How does a protein get a grip on a surface where charged side chains surround a few nonpolar ones, and exposed backbone offers hydrogen bonds that water can make just as well? That is the problem posed by this site of helices and loops on Bud32, the tRNA A-37 threonylcarbamoyl transferase component from Verrucomicrobiota. Every structure and outcome here is computed, not measured.

The target sequence: MRDVKDTLRSLVRIGYDGRVWKTFRGPKADERFANEVRILRHLEERGCPFVPRLLESEPDQLRIVTSNCGQRVEHLSEDRAKQIFAELEAYGVRHDDAEVRNITYRASDGRFCVIDFEFATLLDGPST

Our starting nanobody, numbered sequentially rather than by an antibody scheme: QVQLVESGGGLVQAGGSLRLSCAASGFTSSILATYWYRQAPGKEREWVAAIISISGETRYADSVKGRFTISRDNAKNTVYLQMNSLKPEDTAVYYCNVIALDSSGRAQSYWGQGTQVTVSA

Co-folded model of the target and the binder:
């Protein structure tokens, strides 16, 4: 297991099998956990190919396990980043933290991916 | 003014077919995707099918896969749901849901008023 991010709000680690472990902590950690789980499940149901798959959800520990979407990009134009986040919106999700730091490159299929949905909004979900 | 109007619902026997339409009007910016949802009495609204405007990609809920087909006519700005081999459990109000850019370029979700589908045994 190796650390990728260790902040007051989250701990992100990568296992030797390549799985990503994210633990939510600090202010509103339970809400941020619940939102990311909800968004990831929605995107998987819609077959969005450029986001992490939710593999495990551990509510008592505020921890998720996801597939690996590669490393954060070093160089990406603002226009290209806007296009990627616009593609996400066609799957009914507005990221609401749409910054280049939330874009990764997945070498296995050569695809730019979007991560970190703790603040994202569902656009096409049912109103309840 | 943006409007979504579903039509094509009705009463049909099990094994029958219906074609639903979602006619979109008043959109001044790009439609990104169209979804069909349904809601049976006493149940939560559930997703049924989607068509992504840019790619033309279609997706279906497992419960309808192989029986339902979503398609789009760009000239008429209309999305269709062809429903074959209908079952009583398909009985619901069917809603179309459009994701489109507003005038400021932000994506928004729009809902129609629904069309009733009733499948008798």

At the outset, the binder's L32, A33, Y35 and I52 meet the target helix carrying E89, A90 and Y91. Framework residues and CDR2 reach the target's E45 to G47, while CDR3 lies along its R94, L123 and D124. This design is our first lead.

## Variant 1: R106Y

We begin with R106Y, in CDR3. Predicted binding is diminished. The arginine sits near the target's R94, so removing a like charge might seem attractive. Yet the tyrosine variant has no reliable pose, and the contacts leave the loss unexplained.

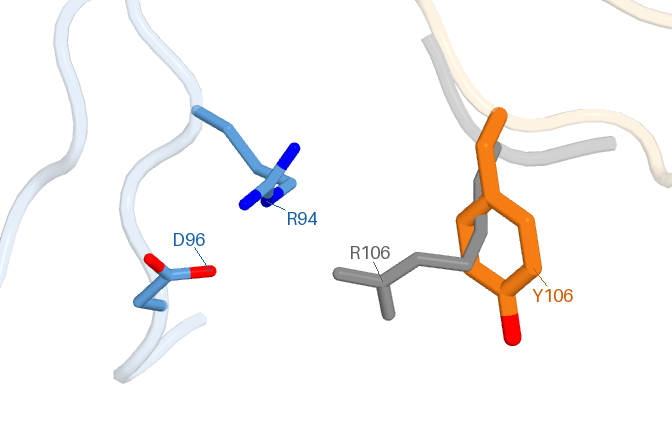
R106Y beside target R94 and D96, with the old side chain gray, the new one orange and target residues blue. The close-ups each come from a single predicted structure, whose polar contacts are dashed; only those that persist from model to model count as bonds in the text.

## Variant 2: S109H

The CDR3 variant S109H is a weaker predicted binder than the current lead. Serine hydrogen-bonds to the backbone of target L123 and rests against L123 and D124. A ring may fit poorly there, though the variant's placement is too uncertain to tell.

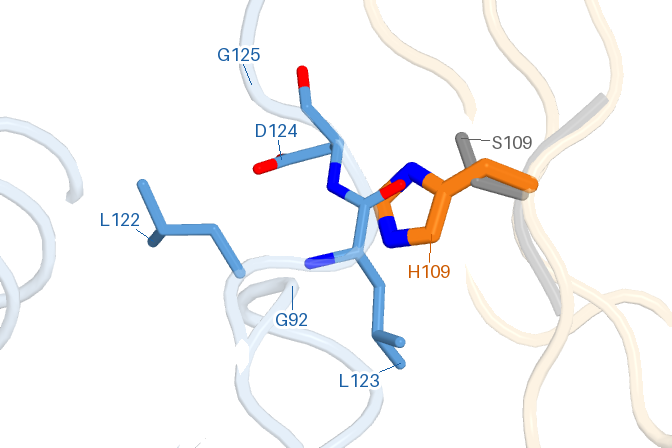
S109H, overlaid on the earlier pose, near target L123, D124 and G125.

## Variant 3: A33Y

Against the current lead, A33Y in CDR1 loses heavily on predicted affinity. Alanine's methyl group touches the target's A90. With tyrosine no dependable pose emerges, plausibly because the ring has no room against the helix.

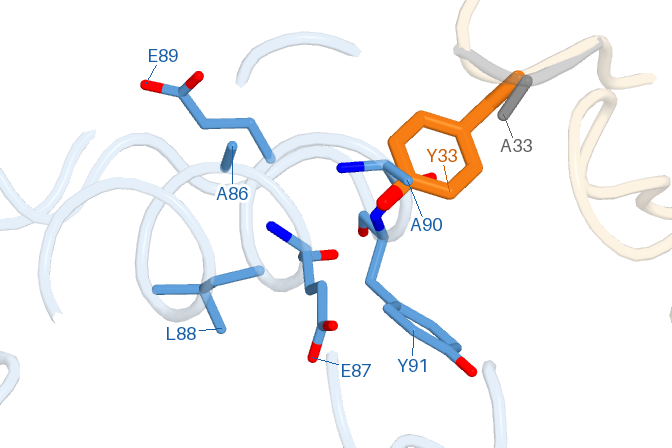
A33Y, overlaid on the earlier pose, near target E89, A90 and Y91.

## Variant 4: A33G

Now we go smaller, with A33G. Modelled binding falls, and the pose is again uncertain. Glycine gives up the methyl that meets target A90 and loosens the backbone. Together, the two mutations suggest that alanine is about the size this spot accommodates.

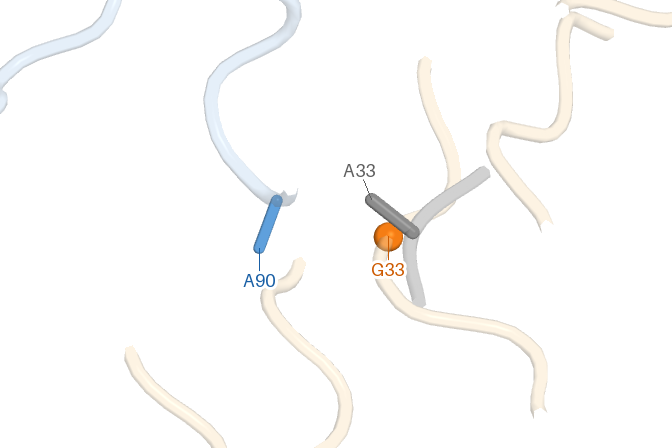
A33G beside target A90.

## Variant 5: Y35S and I99L

Pairing Y35S in CDR1 with I99L in CDR3 gives a much weaker predicted binder. In the lead, Y35 leans on target R46 and hydrogen-bonds to the A90 backbone, while I99 contacts target L123. Serine shortens the reach and leucine moves a branch, but we have no trustworthy pose and cannot divide the blame.

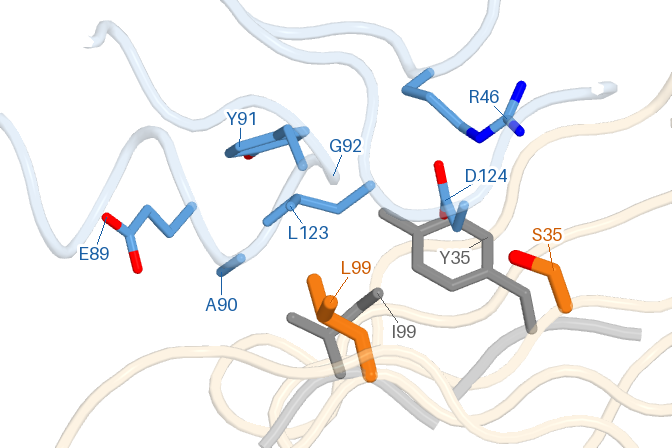
Y35S and I99L with target R46, A90 and L123.

## Variant 6: I54Y

I54Y, in CDR2, wins on predicted affinity. Isoleucine makes no consistent contact, whereas tyrosine lies against the target's E87 and A90. The longer, flat side chain probably covers helix surface that isoleucine leaves open. This becomes the current lead.

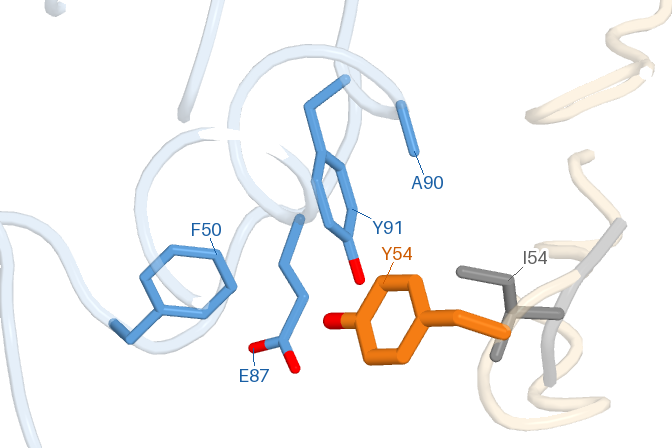
I54Y with target F50, E87, A90 and Y91.

## Variant 7: L101H

Next comes L101H, in CDR3. Predicted binding is greatly enhanced. Leucine has no stable partner, but histidine hydrogen-bonds to target E89, so a polar ring seems to suit this acidic neighbor.

The rest of the interface shifts too. The binder's I52 gains contact with target A90, Y54 meets target Y91, and R59 hydrogen-bonds to that same tyrosine. Meanwhile the binder's L32 leaves target E89, and its Y35 and Y37 stop packing against target R46. The gain may therefore reflect more than one bond. We carry H101 forward with Y54.

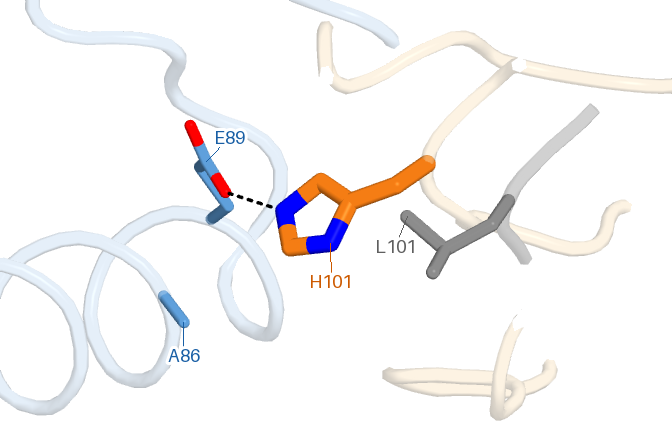
L101H with target A86 and E89.

## Variant 8: R106W

The R106W variant is expected to bind more weakly than the current lead. In this lead, R106 lies against target R94 despite their like charges, and forms a salt bridge with target D96. Tryptophan keeps the packing but loses the bridge. That charge pairing may be why neither aromatic replacement helps.

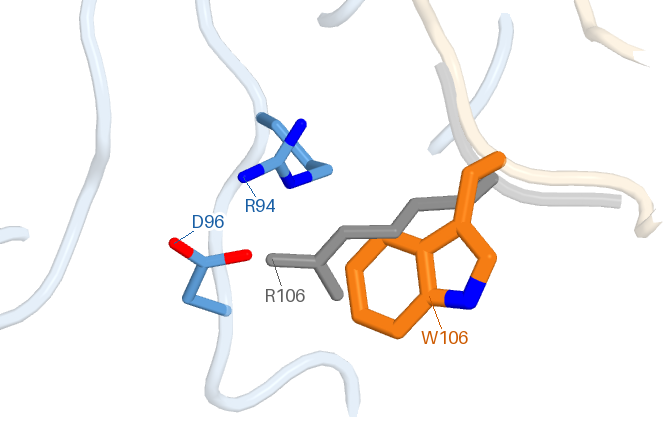
R106W with target R94 and D96.

## Variant 9: I99R

I99R loses badly on computed affinity. Isoleucine makes a nonpolar contact with target L123, and the arginine variant finds no convincing pose. A long, charged side chain is presumably a poor partner for that leucine.

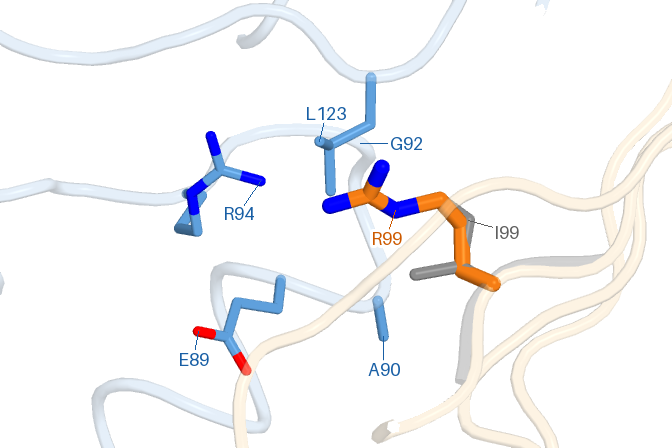
I99R, overlaid on the earlier pose, near target E89, R94 and L123.

## Variant 10: Y54F and R59Q

Here we examine Y54F with R59Q, both in CDR2. Predicted binding drops. Phenylalanine keeps the ring's contacts with target E87, A90 and Y91. Arginine hydrogen-bonds to the target's R46 and G47 backbone and to Y91, whereas glutamine holds only R46. The binder's E57 picks up Y91, and its W111 loses target D124. The contacts point toward R59Q, although the missing hydroxyl could also matter.

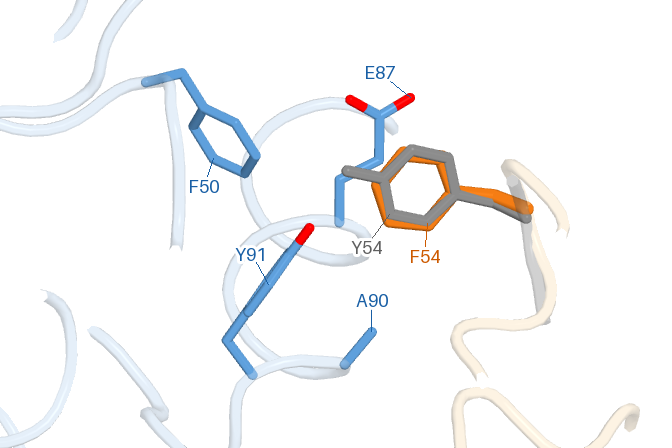
Y54F with target F50, E87, A90 and Y91.

## Variant 11: Y54I

Reverting with Y54I gives a weaker predicted binder. Tyrosine spans target E87, A90 and Y91, while isoleucine only grazes E87. The binder's E57 bonds to target Y91, apparently without making up the difference. This supports the value of a ring at position 54.

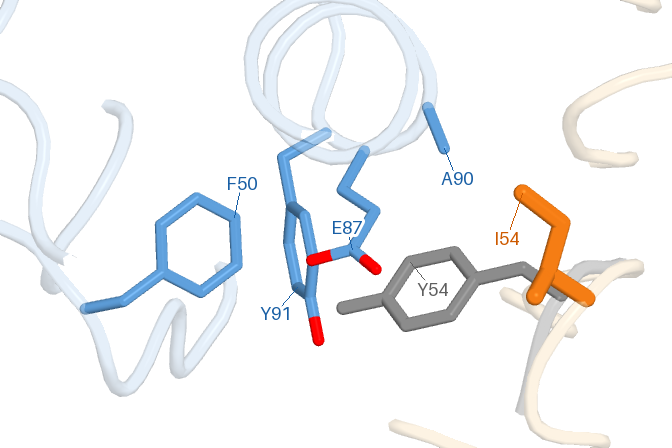
Y54I with target F50, E87, A90 and Y91.

## Variant 12: I99L

On its own, I99L loses to the current lead on predicted affinity. Leucine keeps target L123 and adds D124. Elsewhere, the binder's L32, Y37 and E57 gain contacts with target E89, the D124 backbone and Y91, respectively, while its S109 and W111 lose packing on target L123 and D124. These trades don't clearly explain the result, but isoleucine's shape may matter as well as its hydrophobicity.

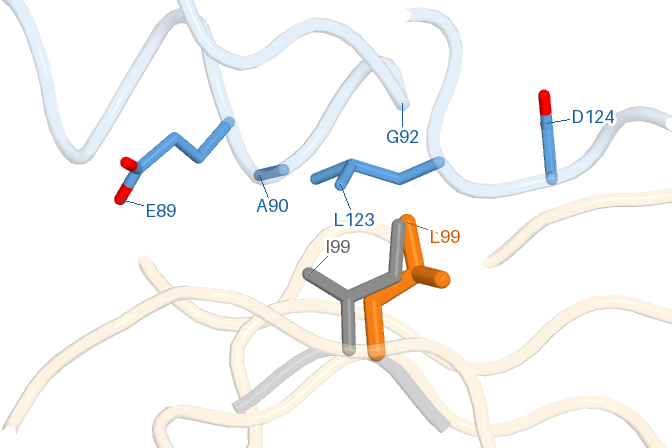
I99L with target A90, L123 and D124.

## Variant 13: L32D

Now consider L32D, in CDR1. Modelled binding is sharply diminished. Leucine covers target A90, which aspartate hardly reaches. The binder also loses the R59 bond to target Y91 and the W111 contact with target D124. A likely cost is exchanging nonpolar packing for a negative charge beside an already acidic helix.

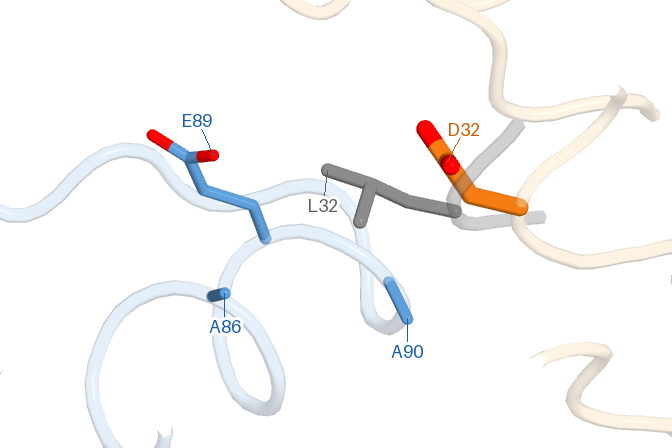
L32D with target A86, E89 and A90.

## Variant 14: Y35F and R59Q

The variant combining Y35F and R59Q is a far weaker predicted binder. Without the hydroxyl, position 35 loses its bond to the target's A90 backbone and touches D124 instead. Glutamine retains only the bond to the target's R46 backbone. Again the binder's E57 gains target Y91 and its W111 loses D124. This drop exceeds that of the other R59Q pair, hinting that hydrogen bonding at position 35 matters, but neither mutation is isolated.

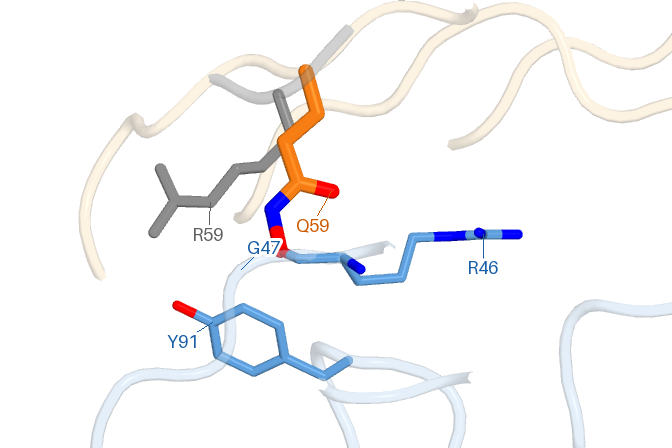
R59Q with target R46, G47 and Y91.

## Variant 15: A107R

A107R, in CDR3, loses by a wide margin on predicted affinity. Alanine nestles against target E89 while its backbone hydrogen-bonds to target R94. Arginine might pair with the glutamate in principle, but no reliable pose results. Its bulk may disrupt that close approach.

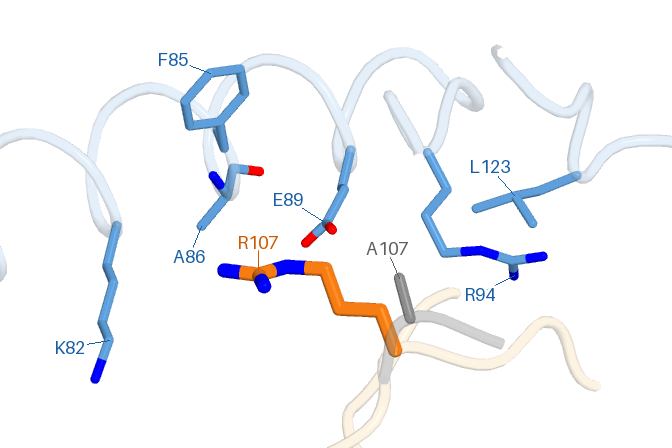
A107R, overlaid on the earlier pose, near target F85, E89, R94 and L123.

## Variant 16: Y35R and S109N

Here we examine Y35R with S109N. Predicted binding is enhanced. Position 35 trades its hydrogen bond to the target's A90 backbone for one to the L123 backbone. At 109, asparagine keeps the packing on target L123, adds D124, and bonds to the G125 backbone where serine bonded to L123. The binder's W111 also gains a backbone hydrogen bond to target S127. The pair seems to engage this loop more fully, though neither mutation can take sole credit. Both are kept.

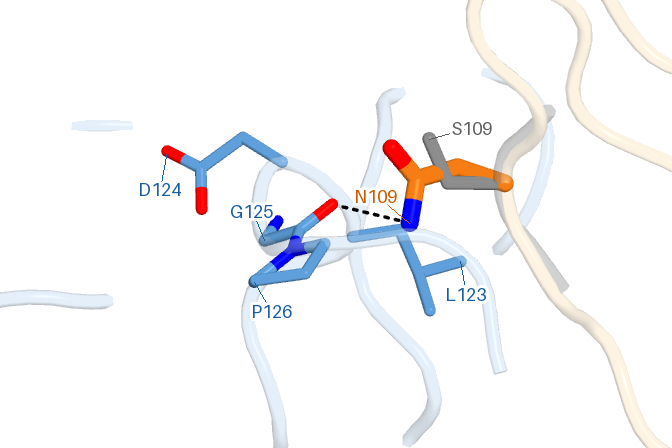
S109N with target L123, D124, G125 and P126.

## What this target asks of a binder

The best design carries Y35R, I54Y, L101H and S109N. It has a confidently modelled interface and is predicted to bind far better than the start.

Its sequence: QVQLVESGGGLVQAGGSLRLSCAASGFTSSILATRWYRQAPGKEREWVAAIISYSGETRYADSVKGRFTISRDNAKNTVYLQMNSLKPEDTAVYYCNVIAHDSSGRAQNYWGQGTQVTVSA

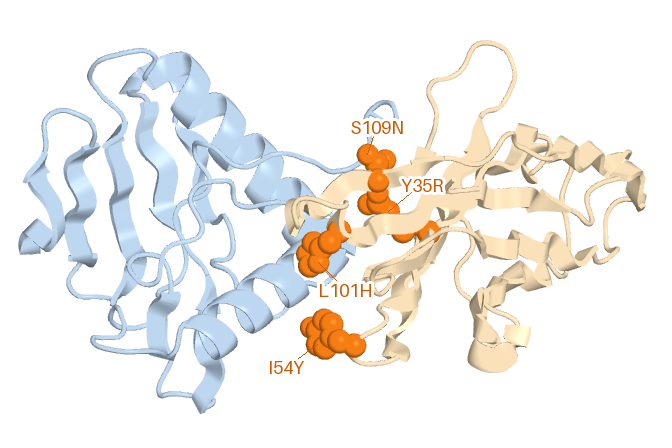
The final complex, with the target pale blue, the binder pale orange and side chains that differ from the start as orange spheres.

Along the target helix from E87 to Y91, the predictions favor nonpolar cover from the binder's L32, A33 and I52, an aromatic ring at 54, and histidine at 101 to bond with target E89. Beside target L123 they favor isoleucine at 99, even over leucine.

Around that core, they favor polar side chains that reach specific partners. The binder's R59 links the target's R46 and G47 backbone with Y91, and its R106 pairs with target D96. Its R35 and N109, supported only as a pair, join W111 in bonding to the backbone of the target loop from L123 to S127.

The predictions argue against bulk at binder positions 33 and 107, glycine at 33, histidine at 109, aromatics at 106, and charge at the nonpolar contacts made by 32 and 99. More tentatively, since these mutations come only in pairs, they discourage shortening R59 or leaving position 35 without a long hydrogen-bond donor.